The target is a putative eukaryotic translation initiation factor from Ixodes.

Target sequence: MKGVISIVSRVVLETPVLCHQGGSGGALSTPEYNSRVKKCLVQFRPLLRNYVKDTESMLDCLAGLEEFVSAYDRYLPSLAGILNWFYDEELLSEDAIIHWFEKQDPSTAEAHTTVRKAVAKFVKWLQEAEEESD

Starting binder sequence: MSEEEKEKKKKQLKEILKILEKYLERGEKEYEKYDEKSEEAQEIKEPIKNLAILYRIFLKLYLDLEAEEEKEKQ

All structures and binding changes are computed, not measured, and reflect how a structure prediction model scores each variant's interface.

Trial 1 gives the starting binder alanine in place of Lys9, valine in place of Ile19, glycine in place of Glu30 and threonine in place of Ile57. Predicted binding is much weaker. Originally, Ile19 rests against target Gln43 and Phe44, Glu30 against target Leu18, and Ile57 against target Val4. Shrinking them together plausibly removes packing, but the variant cannot be placed reliably. The starting design remains the parent sequence, the best so far and the basis for further edits.

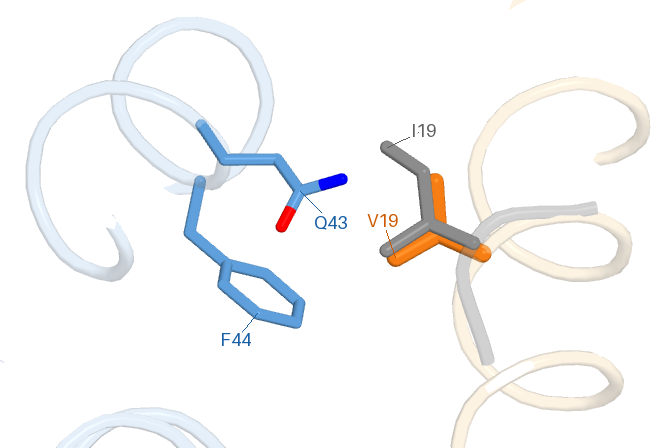
Valine in place of binder Ile19 near target Gln43 and Phe44, with the old side chain gray, the new one orange and target residues blue. Here and below, any dashes link polar atoms that lie close in one sampled model; only those that persist from model to model count as bonds in the text.

Trial 2 puts phenylalanine in place of Leu20, isoleucine in place of Arg26, and glycine in place of both Lys37 and Pro47. The variant is predicted to bind far more weakly, and its position is uncertain. In the parent sequence, Leu20 meets target Phe44 and Pro47 meets target Glu14. Glycine may leave a gap or loosen the second helix, though no edit is isolated.

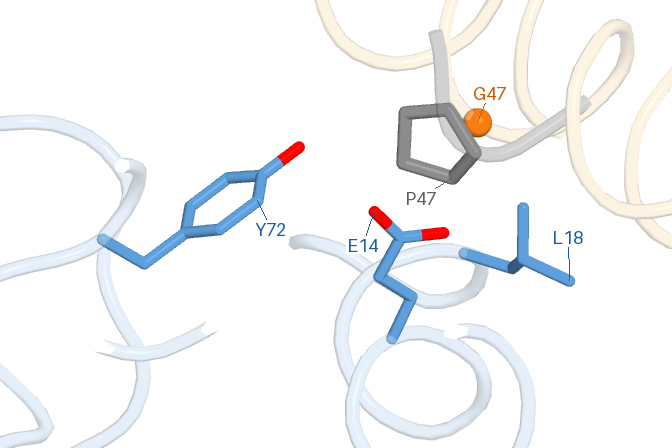
Glycine in place of binder Pro47, overlaid on the parent pose beside target Glu14, Leu18 and Tyr72.

Trial 3 introduces tyrosine in place of both Gln12 and Asn50, tryptophan in place of Ile16 and arginine in place of Leu54. The predicted effect is strongly negative, and no dependable complex emerges. Binder Leu54 normally covers target Ile7, Val8 and Val11, a nonpolar patch that probably accommodates a charge poorly. The binder also loses the amides that hydrogen-bond to target Asn50 and Glu14.

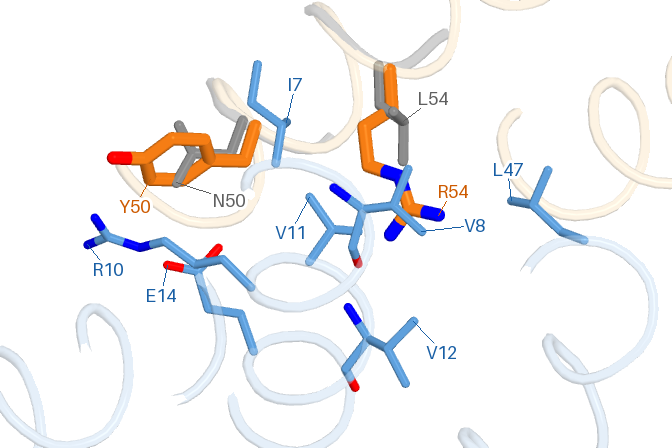
Arginine in place of binder Leu54 and tyrosine in place of Asn50, overlaid on the parent pose near target Ile7, Val8, Val11 and Glu14.

With arginine in place of Tyr23 and tryptophan in place of Phe58, trial 4 is far inferior by the score. Binder Tyr23 ordinarily lies among target Thr15, Leu18, Gln43 and Phe44, hydrogen-bonding to Gln43, while Phe58 contacts target Val8, Leu47 and Tyr51. The new contacts are unresolved, but charge at the first site or bulk at the second could disturb the fit.

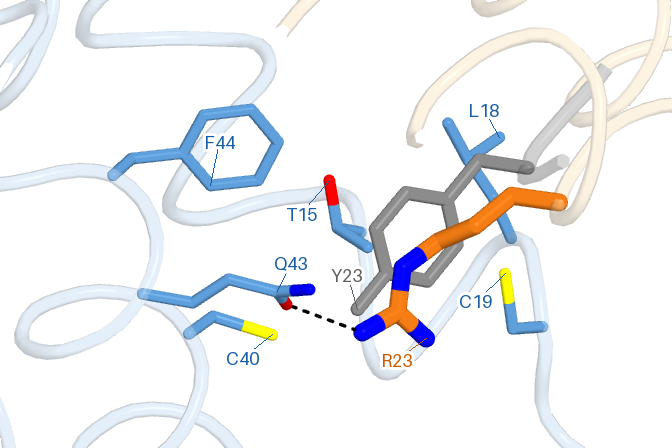
Arginine in place of binder Tyr23, with target Thr15, Leu18, Gln43 and Phe44.

Trial 5 tests phenylalanine in place of Leu54 and aspartate in place of Phe58. The design is predicted to bind much worse and lacks a credible bound arrangement. Burying a carboxylate beside target Val8 and Leu47 is probably costly, and the new ring may crowd target Ile7 and Val11.

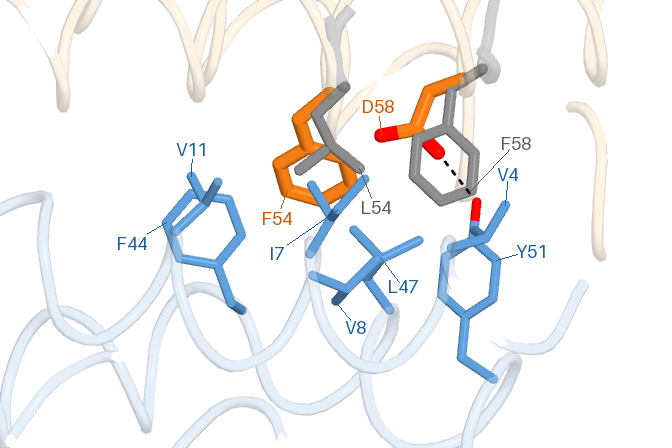
Phenylalanine in place of binder Leu54 and aspartate in place of Phe58, with target Ile7, Val8, Val11, Leu47 and Tyr51.

In trial 6, glutamate in place of Tyr23 accompanies proline in place of Leu51. Predicted binding is far weaker, with no trustworthy placement. Proline may distort the helix where Leu51 contacts target Val11 and Leu18, and glutamate cannot reproduce an aromatic ring's packing against target Phe44.

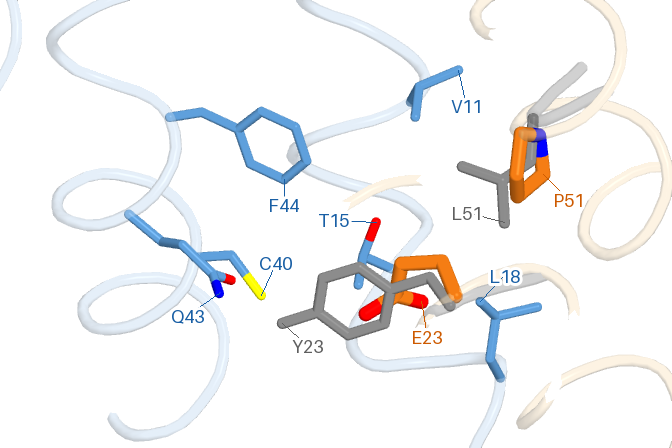
Glutamate in place of binder Tyr23 and proline in place of Leu51, overlaid on the parent pose near target Val11, Leu18, Gln43 and Phe44.

Trial 7 combines valine in place of Ile16, methionine in place of both Glu30 and Ile44, and isoleucine in place of Pro47. The predicted effect is strongly negative. Ile16 originally contacts target Leu47, and the others line target Glu14, Val17 and Leu18. Reshaping these neighbors simultaneously may spoil their fit, but without a reliable structure the cause stays open.

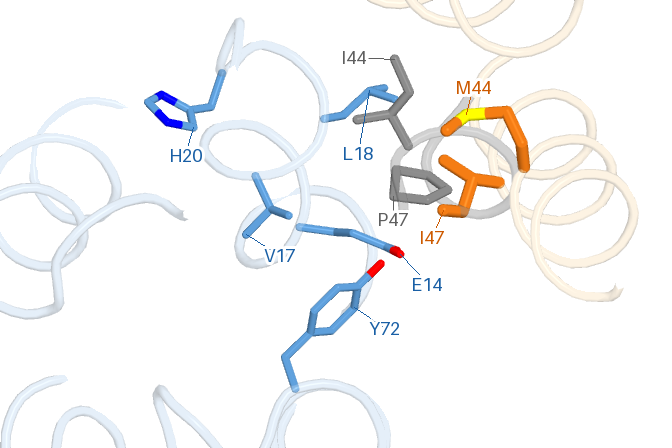
Isoleucine in place of binder Pro47 and methionine in place of Ile44, with target Glu14, Val17 and Leu18.

Trial 8 has leucine in place of Lys9, glycine in place of Glu40, phenylalanine in place of Asn50 and valine in place of Ile53. It is predicted to bind much more weakly, in an undetermined orientation. Likely costs include the loss of Glu40's contact with target His20 and of binder Asn50's hydrogen bond to target Glu14.

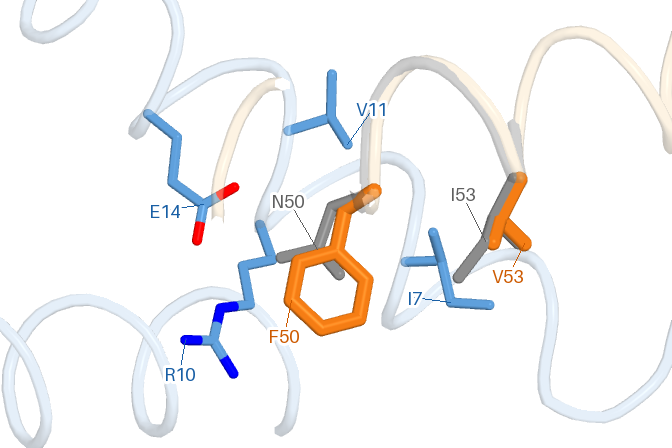
Phenylalanine in place of binder Asn50 and valine in place of Ile53, overlaid on the parent pose near target Ile7, Arg10, Val11 and Glu14.

Trial 9, with threonine in place of Ile19 and valine in place of Ile44, is far inferior by the score. Thr19 still meets target Gln43 and Phe44 but offers less hydrophobic surface. Val44 keeps target Leu18 and loses Val17, while binder Glu43 parts from target His20. A new hydrogen bond from binder Lys22 to target Gln43 apparently cannot offset the thinner packing.

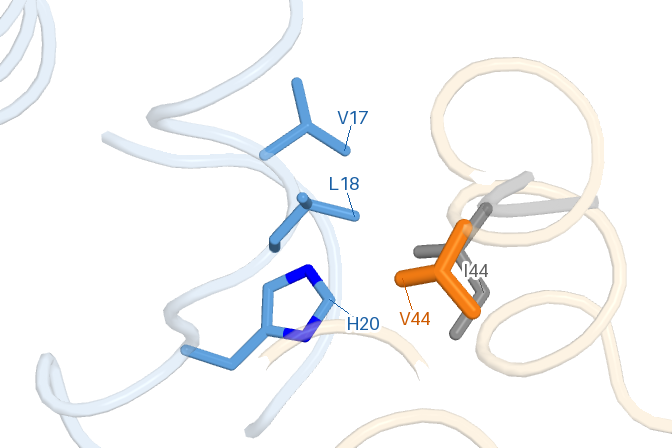
Valine in place of binder Ile44, with target Val17, Leu18 and His20.

Trial 10 uses glutamine in place of Gly27, leucine in place of Glu46, and valine in place of both Leu51 and Ile53. Predicted binding is much weaker, and the docking is unreliable. Valine, shorter and less suited to helices, may not sustain Leu51's contacts with target Val11 and Leu18. Glutamine could also crowd Leu18, which binder Gly27 only grazes.

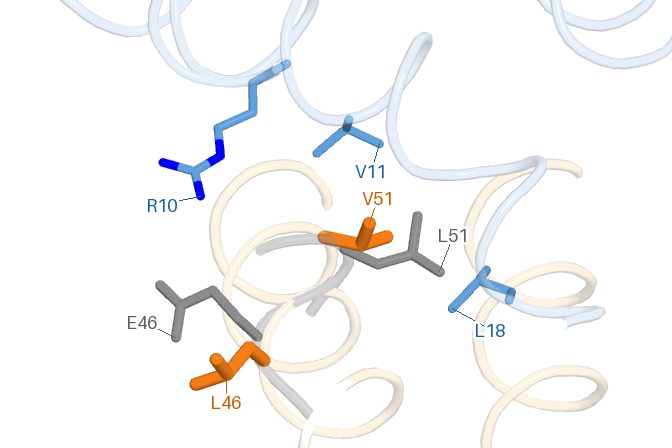
Valine in place of binder Leu51 and leucine in place of Glu46, overlaid on the parent pose near target Arg10, Val11 and Leu18.

Trial 11 pairs glycine in place of Pro47 with histidine in place of Asn50. The variant is predicted to bind far worse. Both original residues engage target Glu14, one by packing and the other by a hydrogen bond. That support may be lost, although the new geometry is too uncertain to tell.

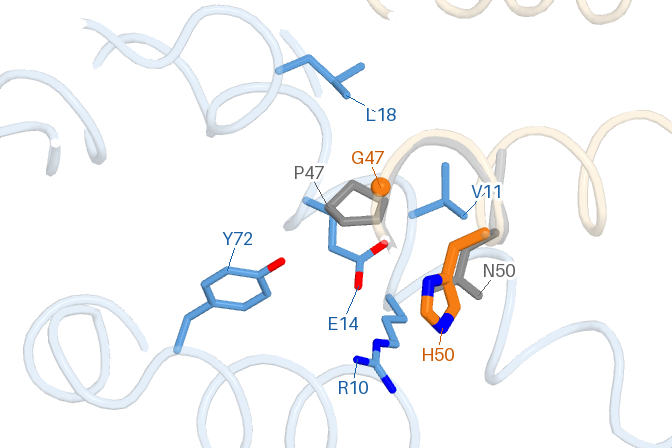
Histidine in place of binder Asn50 and glycine in place of Pro47, overlaid on the parent pose near target Arg10, Glu14 and Leu18.

For trial 12, methionine in place of Lys9 and tryptophan in place of Ile57 have a strongly negative predicted effect. Trp57 retains the contact with target Val4, Met9 gives up a marginal one with target Tyr51, and binder Glu43 shifts its packing from target His20 to Tyr72. These modest changes do not explain the result.

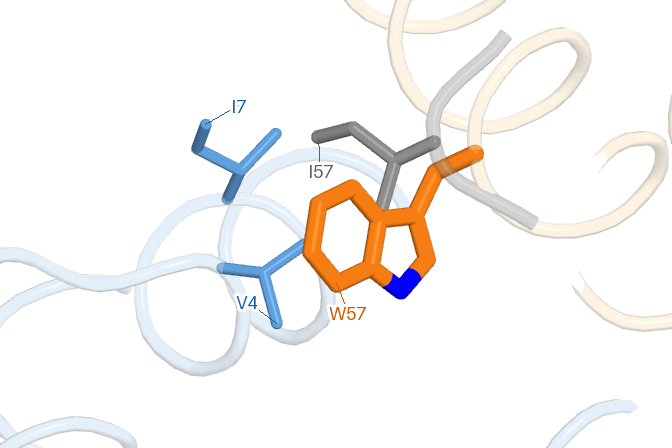
Tryptophan in place of binder Ile57, with target Val4 and Ile7.

Trial 13 puts phenylalanine in place of Leu13 and leucine in place of Phe58. Predicted binding is essentially unchanged. Binder position 13 still only brushes target Tyr51. Leu58 keeps target Leu47 but loses Val8 and Tyr51, while binder Glu30 gains a hydrogen bond to target His20. A smaller hydrophobic residue thus seems tolerable at 58, but neither edit is kept.

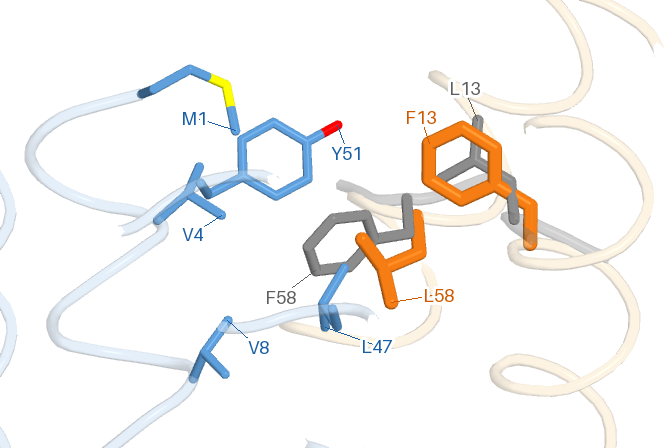
Leucine in place of binder Phe58 and phenylalanine in place of Leu13, with target Val8, Leu47 and Tyr51.

Trial 14 introduces tyrosine in place of Ile16 and arginine in place of Asn50. The design is predicted to bind more tightly. Where isoleucine simply contacts target Leu47, Tyr16 also reaches Phe44 and hydrogen-bonds to the target backbone at Gln43 and Leu47. Arg50 turns the hydrogen bond with target Glu14 into a salt bridge and lies along target Val11 and Arg10, despite the latter's like charge. Either edit could account for the gain, and both enter the parent sequence.

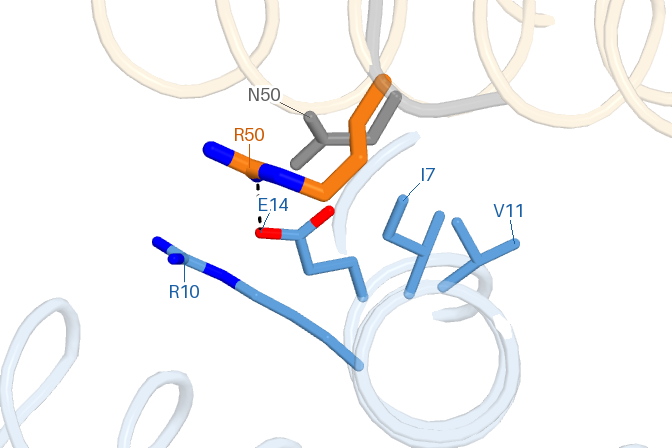
Arginine in place of binder Asn50, with target Ile7, Arg10, Val11 and Glu14.

With alanine in place of Lys45 and isoleucine in place of Pro47, trial 15 is about level with the new parent sequence by the score. Binder position 45 has no consistent target contact either way. Ile47 extends the packing from target Glu14 to Val17 and Leu18, but losses elsewhere, including binder Leu20's contact with target Phe44, may cancel the benefit. The edits are not retained.

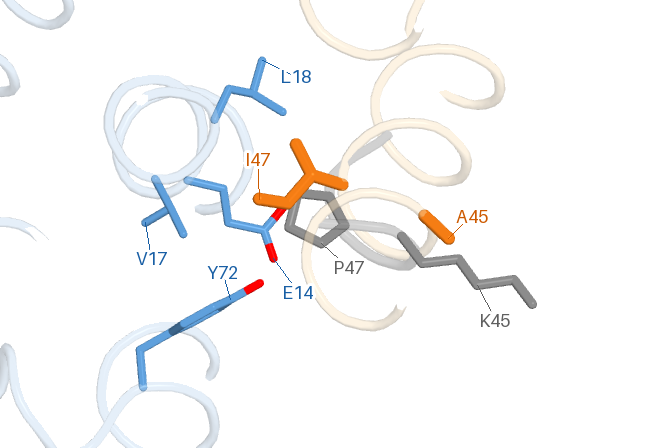
Isoleucine in place of binder Pro47 and alanine in place of Lys45, with target Glu14, Val17, Leu18 and Tyr72.

Trial 16 combines isoleucine in place of both Leu13 and Arg26, phenylalanine in place of Tyr16 and aspartate in place of Glu30. Predicted binding is much weaker. Phe16 still sits against target Phe44 and Leu47 but lacks the hydroxyl for hydrogen bonding. The shorter Asp30 loses the hydrogen bonds to target His20, and Ile26 scarcely reaches target Cys19, which arginine contacts. Lost polar bonds are a plausible cause, though the edits cannot be separated.

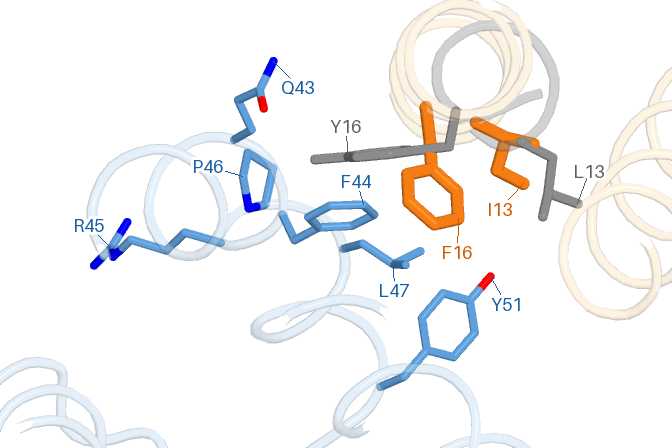
Phenylalanine in place of binder Tyr16 and isoleucine in place of Leu13, with target Gln43, Phe44, Leu47 and Tyr51.

Trial 17 tests phenylalanine in place of Gly27 and lysine in place of Glu43. The variant is predicted to bind far worse and yields no convincing complex. In the parent sequence, Glu43 forms a salt bridge with target Arg74, which lysine would probably repel. A ring at binder position 27 may also collide with target Leu18.

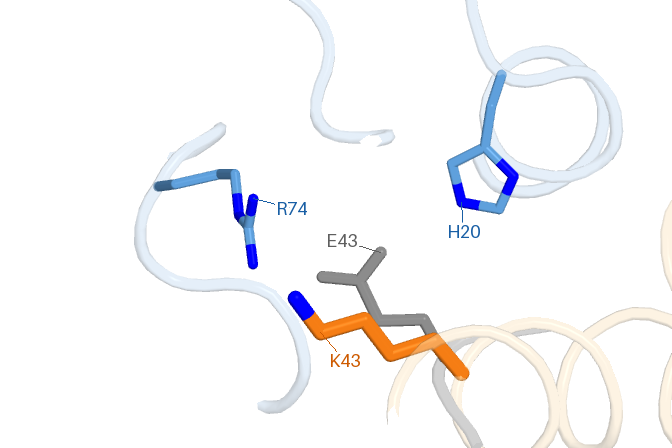
Lysine in place of binder Glu43, overlaid on the parent pose near target His20 and Arg74.

Trial 18 brings phenylalanine in place of Leu20, asparagine in place of Glu30, isoleucine in place of Pro47 and methionine in place of Leu61. Predicted binding is stronger. Phe20 spans target Leu47 as well as Phe44, and Ile47 adds target Val17 and Leu18 to its Glu14 contact. Asn30 hydrogen-bonds to the target backbone at Leu18 and His20, whereas glutamate bonds only to His20. Position 61 moves from target Met1 to Tyr51, and binder Tyr16 trades its bond to target Gln43 for one to Asn50. Because Ile47 brings no net gain in trial 15, the benefit probably involves the other edits or their combination. All four are kept.

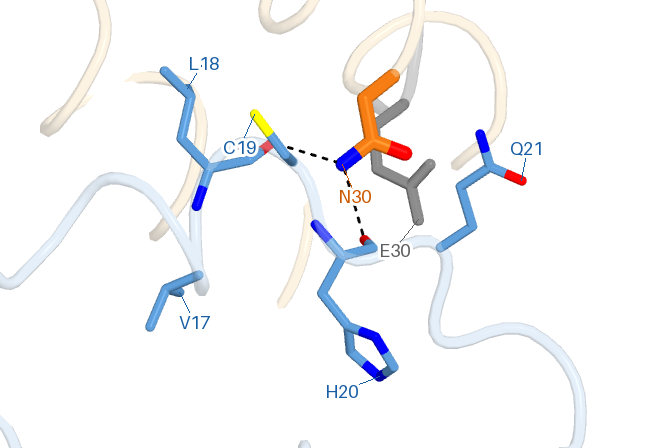
Asparagine in place of binder Glu30, with target Leu18, Cys19 and His20.

The best design overall carries the edits of trials 14 and 18. It has a confidently modelled interface and is predicted to bind far more tightly than the starting binder.

Final binder sequence: MSEEEKEKKKKQLKEYLKIFEKYLERGEKNYEKYDEKSEEAQEIKEIIKRLAILYRIFLKMYLDLEAEEEKEKQ

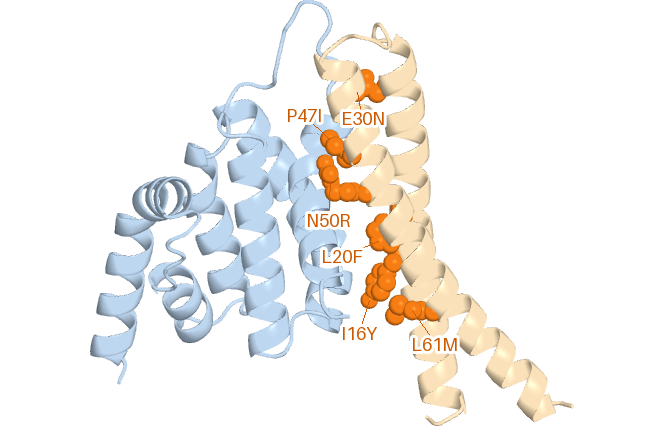
The final complex, with the target pale blue, the binder pale orange and side chains that differ from the start as orange spheres.

The predictions favor two binder helices presenting a hydrophobic face edged with polar contacts. On the first, Tyr16, Ile19, Phe20 and Tyr23 cover the target surface around Gln43, Phe44 and Leu47, with both tyrosines adding hydrogen bonds, while an amide at 30 engages the target backbone near His20. On the second, nonpolar side chains suit position 47 against target Val17 and Leu18, positions 54 and 57 against target Val4, Ile7, Val8 and Val11, and positions 58 and 61 around target Leu47 and Tyr51. Binder Arg50 and Glu43 supply charges complementary to target Glu14 and Arg74, respectively.

Since every trial combines edits, the cautions are inferences. In the binder, the predictions disfavor charges at 23, 54 and 58, a positive charge at 43, aromatic rings at 50, glycine at 47, bulk at 27, smaller residues at 19, 44 and 51, and removal of the Tyr16 hydroxyl.